Fitting a helical minibinder to a DUF4440 surface

This site on a DUF4440 domain-containing protein from Burkholderiales offers little charge to hold on to. It is made largely of small nonpolar side chains, prolines and glycines, so a binder must fit closely while accommodating polar backbone groups that would otherwise face water. Every structure and outcome here is predicted by computer, and none is measured.

The target sequence: MKDPRALKATQALMTSADETEASFYDAMRHGDVDRVMACWAEDEEIACVSPGGPRTVGTVAVRAAFAATLVAGPVHITIEHVRRMETAVCAVHHVTEKVQAMTSEGLQTAFVIATNVYLRTPQGWRMVAHHASAGMPQDLPDISEPHSTLH

The starting binder, 83 residues long: SDDDDEEAGLRLLGRAINGFLRNPKATKDAFVRENGVEPDTVPVIDAAVDAYLAAFPLFEKNRKFAKTQLVVLYPVYIRPLLQ

Computed backbone of the complex, before any changes:
């Protein structure tokens, strides 16, 4: 019989800001508040601003805000056009988010611009800030242009 | 010039979209005052969005974009916080 402790499930160590970011948006797509909060640092100074929302500060308030958002179920959100500024211990990602929902006119997509900040901690990379607002027309990706170049 | 006017109009549109998302209660209250109905159903939300956007004539050519932003983002981010 294998020793369960020696086979401990892969620690959800987020070994890069990109892994933490992918996990955050995947958790949103599954409506899983516990998985969302696992991507965040536990700290009195973490902060989140969703589109149109107030700034929430600290783990308790940030969790409450995501719980409220996800009460109706998953948020169908993906990211594009990631611009990165990274050091060994801090990453800042400027992203465009695509949010899809069923409306009276069928499935529609809205665009949100966001800045996400991650710090490296002893437990891995963790989100410490998420700041988002509704995008403007110039924030929309042009489907006719290649997006292979980083800025 | 026309390019400067369009850029200014797009910035006003972005502020209007985000302004509606930040203060949807005032918009809903105005809608109820004018129409006597609660704007919590999809058709009523659409009408409230149209009335809100009508106050910004410079955005007429971007009406569909603005409406899409509001009808998708309001139920996802704002409506749950109001309950």
């Amino acid at each position: 019989m294998k020793d369960p402790r020696a086979l401990k499930a892969t620690q959800a160590l987020m070994t890069s800001a990109d892994e933490t970011e992918a996990s955050f948006y995947d958790a949103m797509r599954h409506g899983d508040v516990d998985r969302v909060m696992a991507c965040w640092a536990e700290d009195e100074e973490i902060a989140c601003v969703s589109p149109g929302g107030p700034r929430t500060v600290g783990t308790v308030a940030v969790r409450a805000a995501f719980a409220a958002t996800l009460v109706a179920g998953p948020v169908h959100i993906t990211i594009e056009h990631v611009r990165r500024m990274e050091t060994a211990v801090c990453a800042v990602h400027h992203v465009t988010e695509k949010v899809q929902a069923m409306t009276s006119e069928g499935l529609q997509t809205a665009f949100v611009i966001a800045t996400n900040v991650y710090l490296r901690t002893p437990q891995g990379w963790r989100m410490v800030a998420h700041h988002a607002s509704a995008g403007m027309p110039q924030d929309l990706p042009d489907i006719s242009e290649p997006h292979s170049t980083l800025h | 010039s026309d390019d400067d006017d369009e850029e200014a109009g797009l910035r006003l549109l972005g502020r209007a979209i985000n302004g509606f998302l930040r203060n949807p209660k005032a918009t809903k209250d105005a809608f109820v005052r004018e129409n006597g109905v609660e704007p919590d159903t999809v058709p009523v939300i659409d009408a409230a969005v149209d009335a809100y956007l009508a106050a910004f004539p410079l955005f007429e050519k971007n009406r569909k974009f603005a409406k899409t932003q509001l009808v998708v983002l309001y139920p996802v981010y704002i409506r749950p916080l109001l309950q």

The binder lays its fourth helix across the target's strands and neighbouring loops, while its first helix reaches target G52, A134 and P137. This design is the first baseline, and a mutant replaces the baseline only by coming out ahead of it. All mutations are in the binder.

Y77F removes the hydroxyl from a tyrosine resting against target S50, P51 and T69. The mutant comes out far behind in the prediction, with no reliable placement on the target. Because the ring survives, the hydroxyl probably matters, although no hydrogen bond to it is evident.

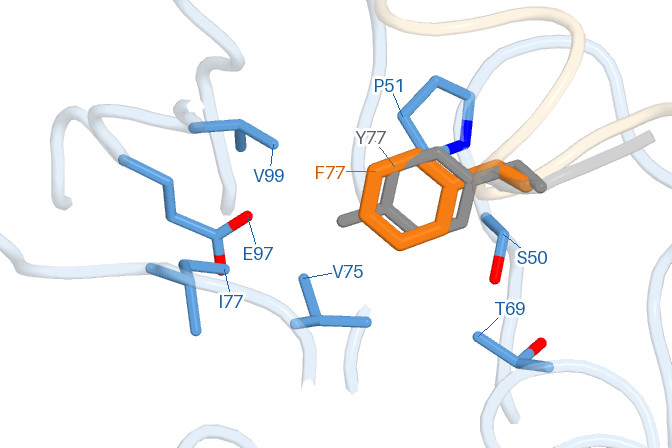
Y77F near target S50, P51 and T69, with the old side chain gray, the new one orange and target residues blue. Each close-up shows one of several predicted models, with close polar atoms joined by dashes; the discussion ignores those that don't recur across predictions.

P80A replaces a fourth-helix proline that only grazes target A68, T69 and V71. The prediction puts it far behind, and the binding arrangement becomes uncertain. Such light contact hardly explains the loss; proline's constrained backbone may shape this end of the helix.

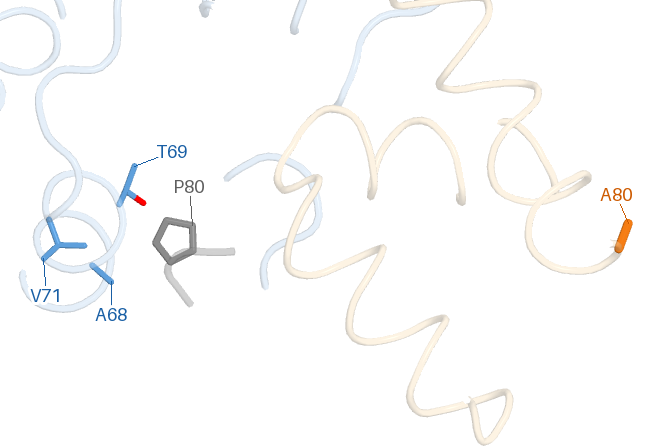
P80A overlaid on the baseline pose, beside target A68, T69 and V71.

P80W puts a large aromatic group at the same lightly touching position. It too falls far behind, without a dependable pose. With both a small and a large replacement failing, proline's geometry seems more important than size.

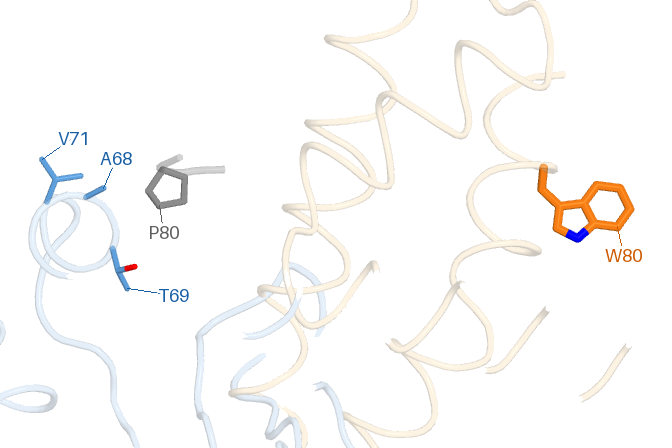
P80W overlaid on the baseline pose, beside target A68, T69 and V71.

V72I/L81R enlarges a valine lying on target V99, Q108 and A110, and replaces a leucine that brushes target A68. The pair comes out ahead in the prediction and becomes the baseline. Binder I72 keeps the valine's partners and adds target A101, T103 and T109, while R81 hydrogen-bonds to the backbone of target G52 and leans on P54. Elsewhere, binder L10 gains target Q138, binder F65 loses target L140, and binder T68 loses its hydrogen bond to target Q108. Fuller packing, the new backbone bond or both could account for the gain.

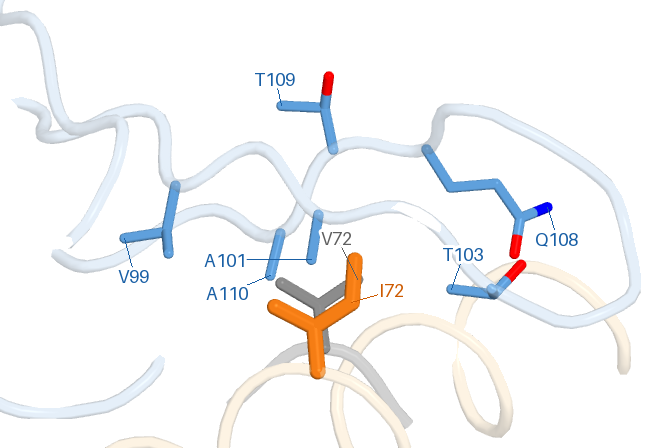
V72I among target V99, A101, T103, Q108, T109 and A110.

Y77L/P80M puts flexible nonpolar chains in place of the tyrosine on target S50, P51 and T69 and the proline now resting on target A68. This mutant lands far behind and cannot be placed with confidence. Both positions have already proved sensitive, so either mutation could be responsible.

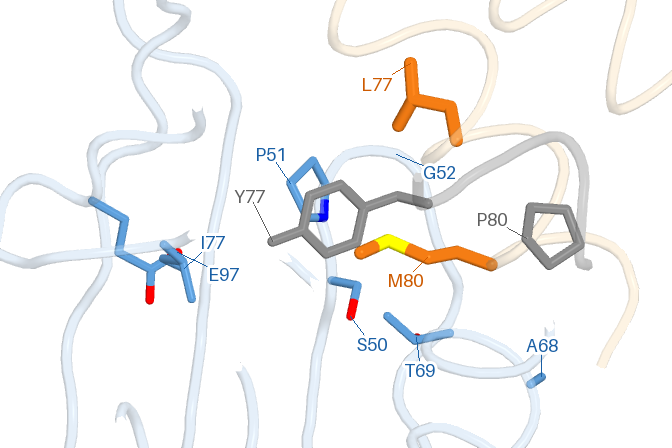
Y77L/P80M near target S50, P51, A68 and T69.

L73Q introduces an amide where leucine sits against target V99, A110, V112 and A134. It comes out far behind, and no convincing complex forms in the model. The amide would probably give up water without finding good partners among these nonpolar side chains.

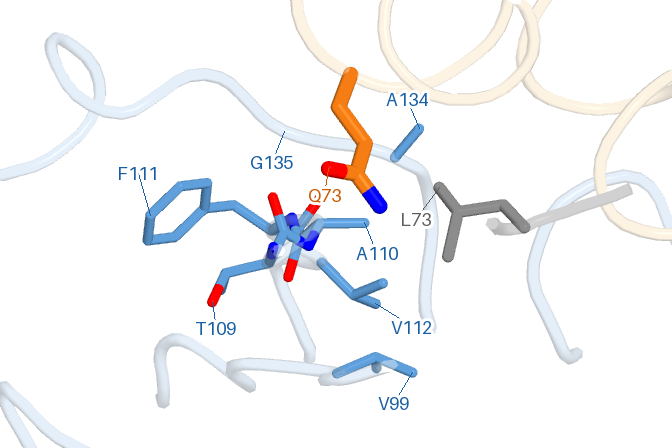
L73Q overlaid on the baseline pose, near target V99, A110, V112 and A134.

Y77F/P80A combines two earlier mutations, altering the tyrosine on target S50, P51 and T69 and the proline on target A68. The prediction leaves it far behind, with its position unresolved. Binder I72 and R81 apparently cannot compensate.

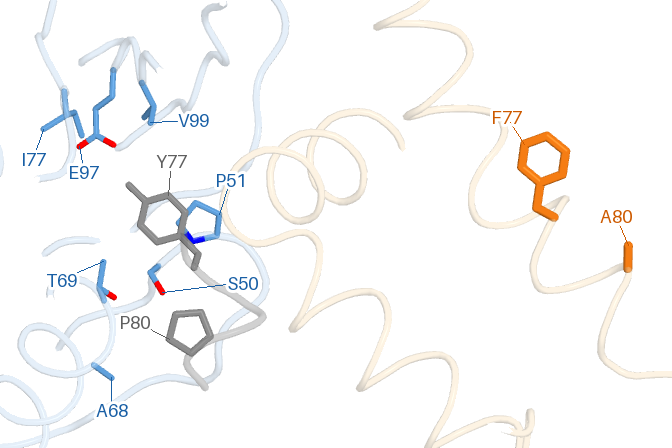
Y77F/P80A overlaid on the baseline pose, near target S50, P51, A68 and T69.

I72M exchanges the branched side chain spanning target V99, A101, T103 and Q108 through A110 for a longer, unbranched one. The mutant falls far behind and has no trustworthy pose. Methionine is also hydrophobic, which suggests that compact shape matters here.

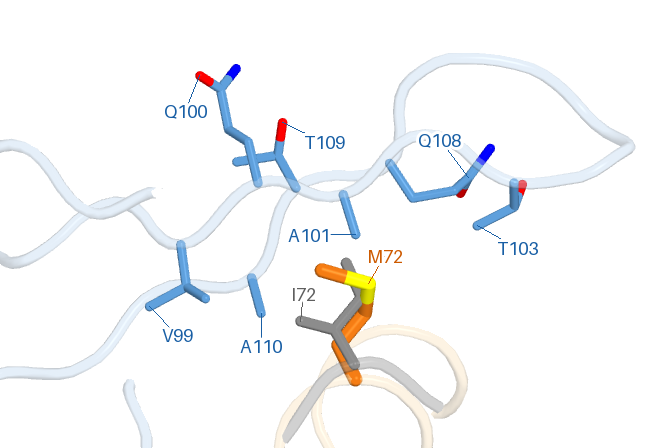
I72M near target V99, A101, T103 and A110.

N18F replaces a first-helix asparagine that touches target A134 and hydrogen-bonds to its backbone. In the prediction it ends up far behind. The phenylalanine makes no lasting target contact, and binder L10 loses target Q138. The missing bond may contribute, or the ring may simply fit poorly where a small amide sat.

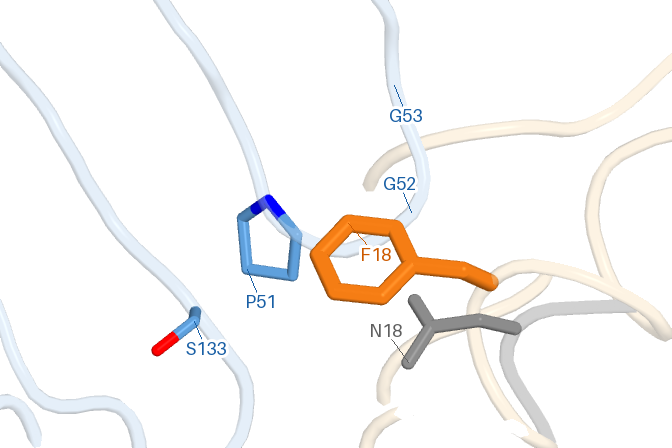
N18F near target P51, G52, G53 and S133, with the old binder overlaid on the new pose.

T27V swaps a hydroxyl for a methyl in the second helix, at a residue with no persistent target contact. It comes out far ahead and joins the baseline. The valine makes no steady contact either. Binder F65 regains target L140, while binder L10 loses target Q138, binder L73 loses target V99, and binder N18 loses its backbone bond to target A134, suggesting that bond is dispensable. These shifts do not explain the gain; valine may stabilize the binder's own fold.

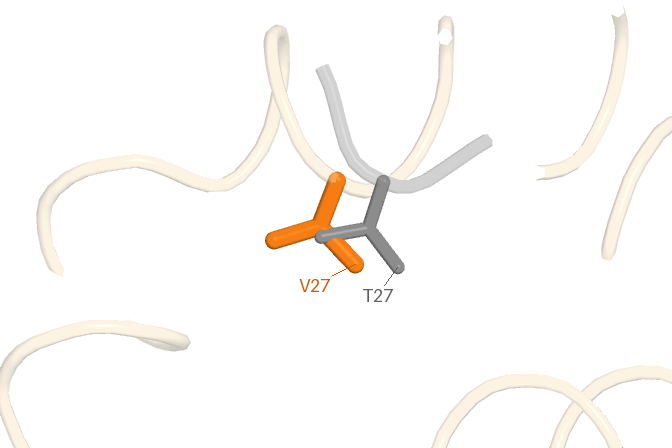
T27V with the old binder overlaid on the new pose and no target residue near enough to draw.

K61R/L73N changes a fourth-helix lysine without steady target contact and the leucine on target A110, V112 and A134. Together they come out far behind, leaving no reliable pose. By analogy with L73Q, the amide is the likelier cause, though this pair does not isolate it.

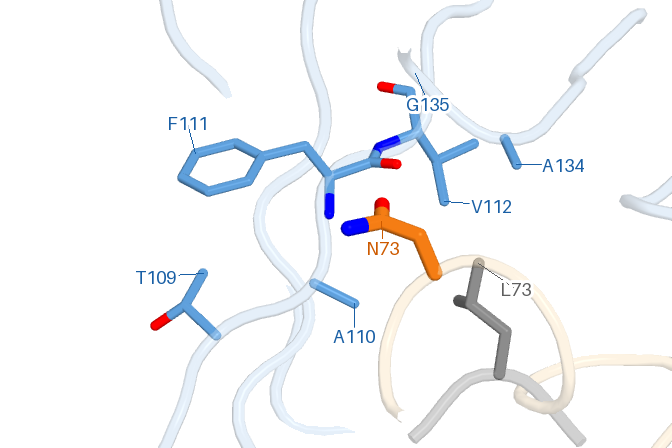
L73N overlaid on the baseline pose, near target A110, V112 and A134.

P80A returns on the current baseline, where the proline lies against target A68 and T69. Again the prediction places it far behind. Alanine keeps only target A68, and the binder shifts. Binder L73 recovers target V99, but binder L13 and I17 leave target P137 and M136, and binder D46 loses a hydrogen bond to target S104. These distant losses suggest that the proline helps seat the whole binder.

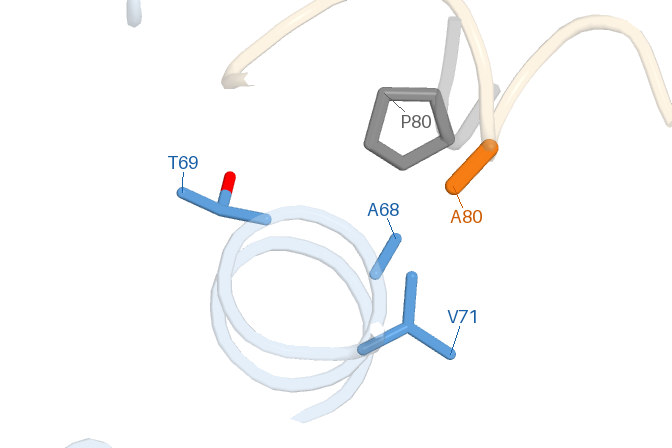
P80A beside target A68, T69 and V71.

Q69E puts a charge on a glutamine that touches target A110 and hydrogen-bonds to the backbone of target F111 and G135. The mutant trails far behind, with no credible placement. Glutamate has nearly the same shape but cannot donate hydrogen bonds, so it probably disrupts this pairing while burying a charge.

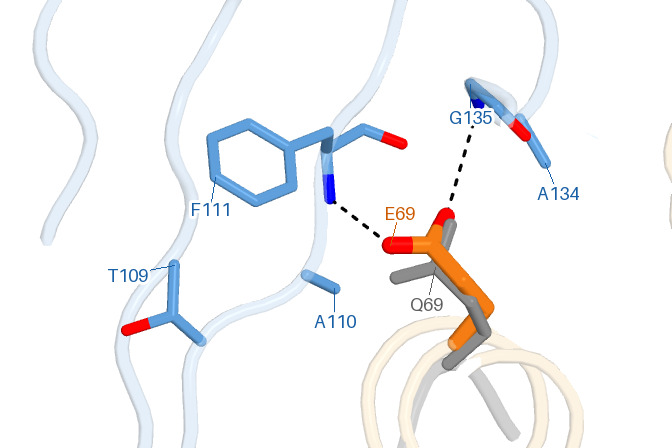
Q69E near target A110, F111 and G135.

I72Y brings an aromatic ring to the isoleucine's seat on target V99, A101, T103 and Q108 through A110. It comes out far behind in the prediction, which settles on no clear pose. As with methionine, the longer side chain probably fits this patch poorly.

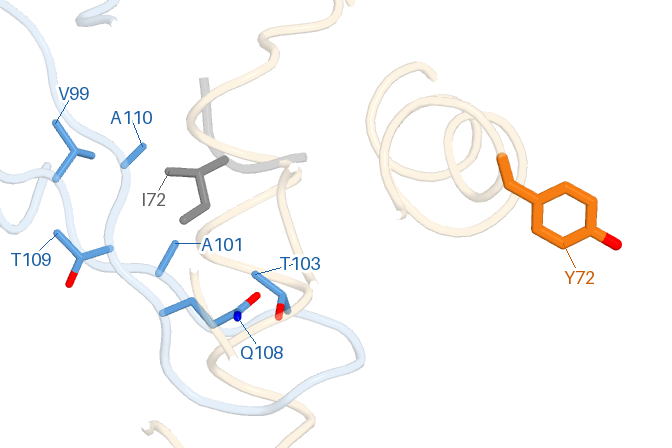
I72Y overlaid on the baseline pose, near target V99, A101, Q108 and A110.

Y77M substitutes a flexible thioether for the tyrosine, now against target S50 and P51. The result is far behind the baseline, with the docking uncertain. Hydrophobic bulk alone again seems insufficient.

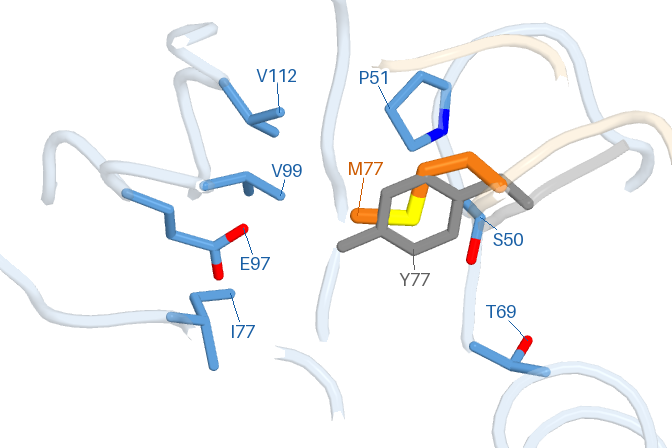
Y77M near target S50, P51 and T69.

R22K/Y77T changes a first-helix arginine that skims target G52, along with the tyrosine on target S50 and P51. This pair drops far behind and yields no dependable complex. Threonine's hydroxyl probably cannot reach as far as tyrosine's, although the lysine may also contribute.

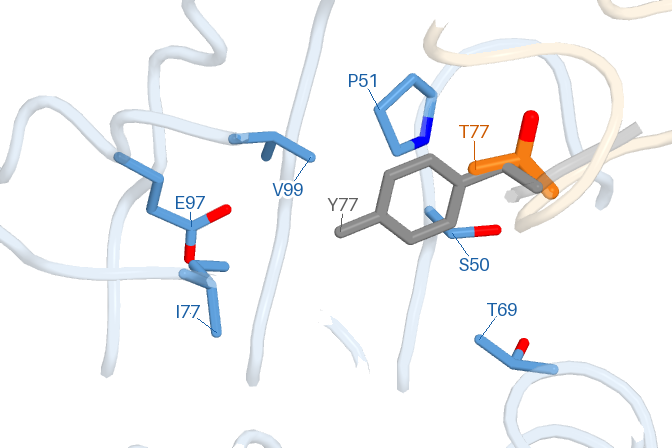
Y77T near target S50, P51 and T69.

L21M/F65L alters a first-helix leucine in faint contact with target G52 and A134, and a fourth-helix phenylalanine covering target G135, M136, P137 and L140. The prediction ranks it far behind, without a secure pose. Losing the broad aromatic face is a plausible cause, but the two effects cannot be separated.

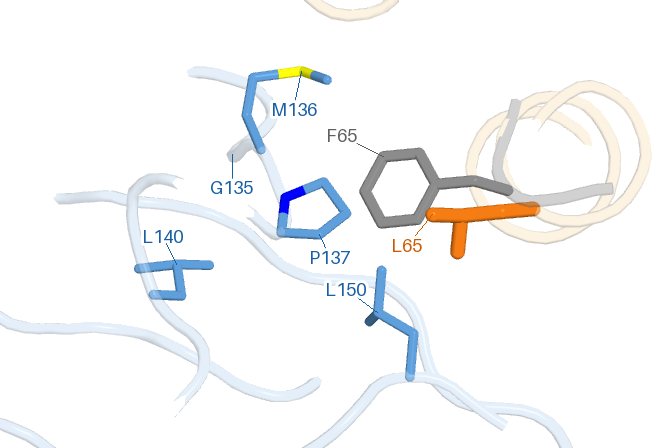
F65L near target G135, M136, P137 and L140.

D46E lengthens a third-helix aspartate that hydrogen-bonds to target S104. It comes out ahead in the prediction and is kept. Glutamate retains that bond, adds one to the serine's backbone and rests against the residue. Binder T68 leaves target Q108, and binder V71 and I72 leave target T103. The extra reach probably secures this loop well enough to outweigh those losses.

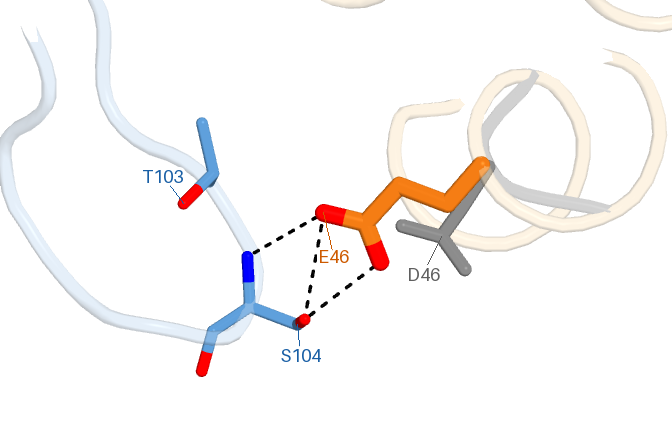
D46E beside target T103 and S104.

The best design carries T27V/D46E/V72I/L81R and comes out far ahead of the start, with a confidently predicted interface.

Its sequence: SDDDDEEAGLRLLGRAINGFLRNPKAVKDAFVRENGVEPDTVPVIEAAVDAYLAAFPLFEKNRKFAKTQLVILYPVYIRPRLQ

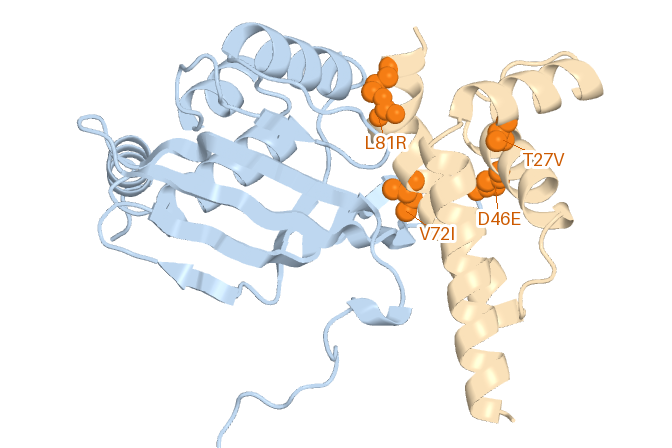
The final complex, with the target pale blue, the binder pale orange and side chains that differ from the start as orange spheres.

Against this target, the predictions favor an interface carried by the binder's fourth helix. Position 72 suits a compact, branched hydrophobe on the strands around target V99 and A110, and position 73 suits leucine against target A110, V112 and A134. Glutamine at 69 pairs with the target backbone, tyrosine at 77 supplies both ring and hydroxyl beside target S50 and P51, and proline at 80 meets target A68 and T69. Binder F65, with L10, L13 and I17 from the first helix, provides nonpolar cover around target M136 and P137.

Around that core, the favored design reaches target loop backbones with long polar side chains: glutamate at 46 and arginine at 81, the latter introduced only together with V72I. Away from the contacts, valine is preferred to threonine at binder position 27. The predictions argue against amides at 73, a negative charge at 69, long or aromatic side chains at 72, phenylalanine at 18, and every replacement tried for binder Y77 or P80.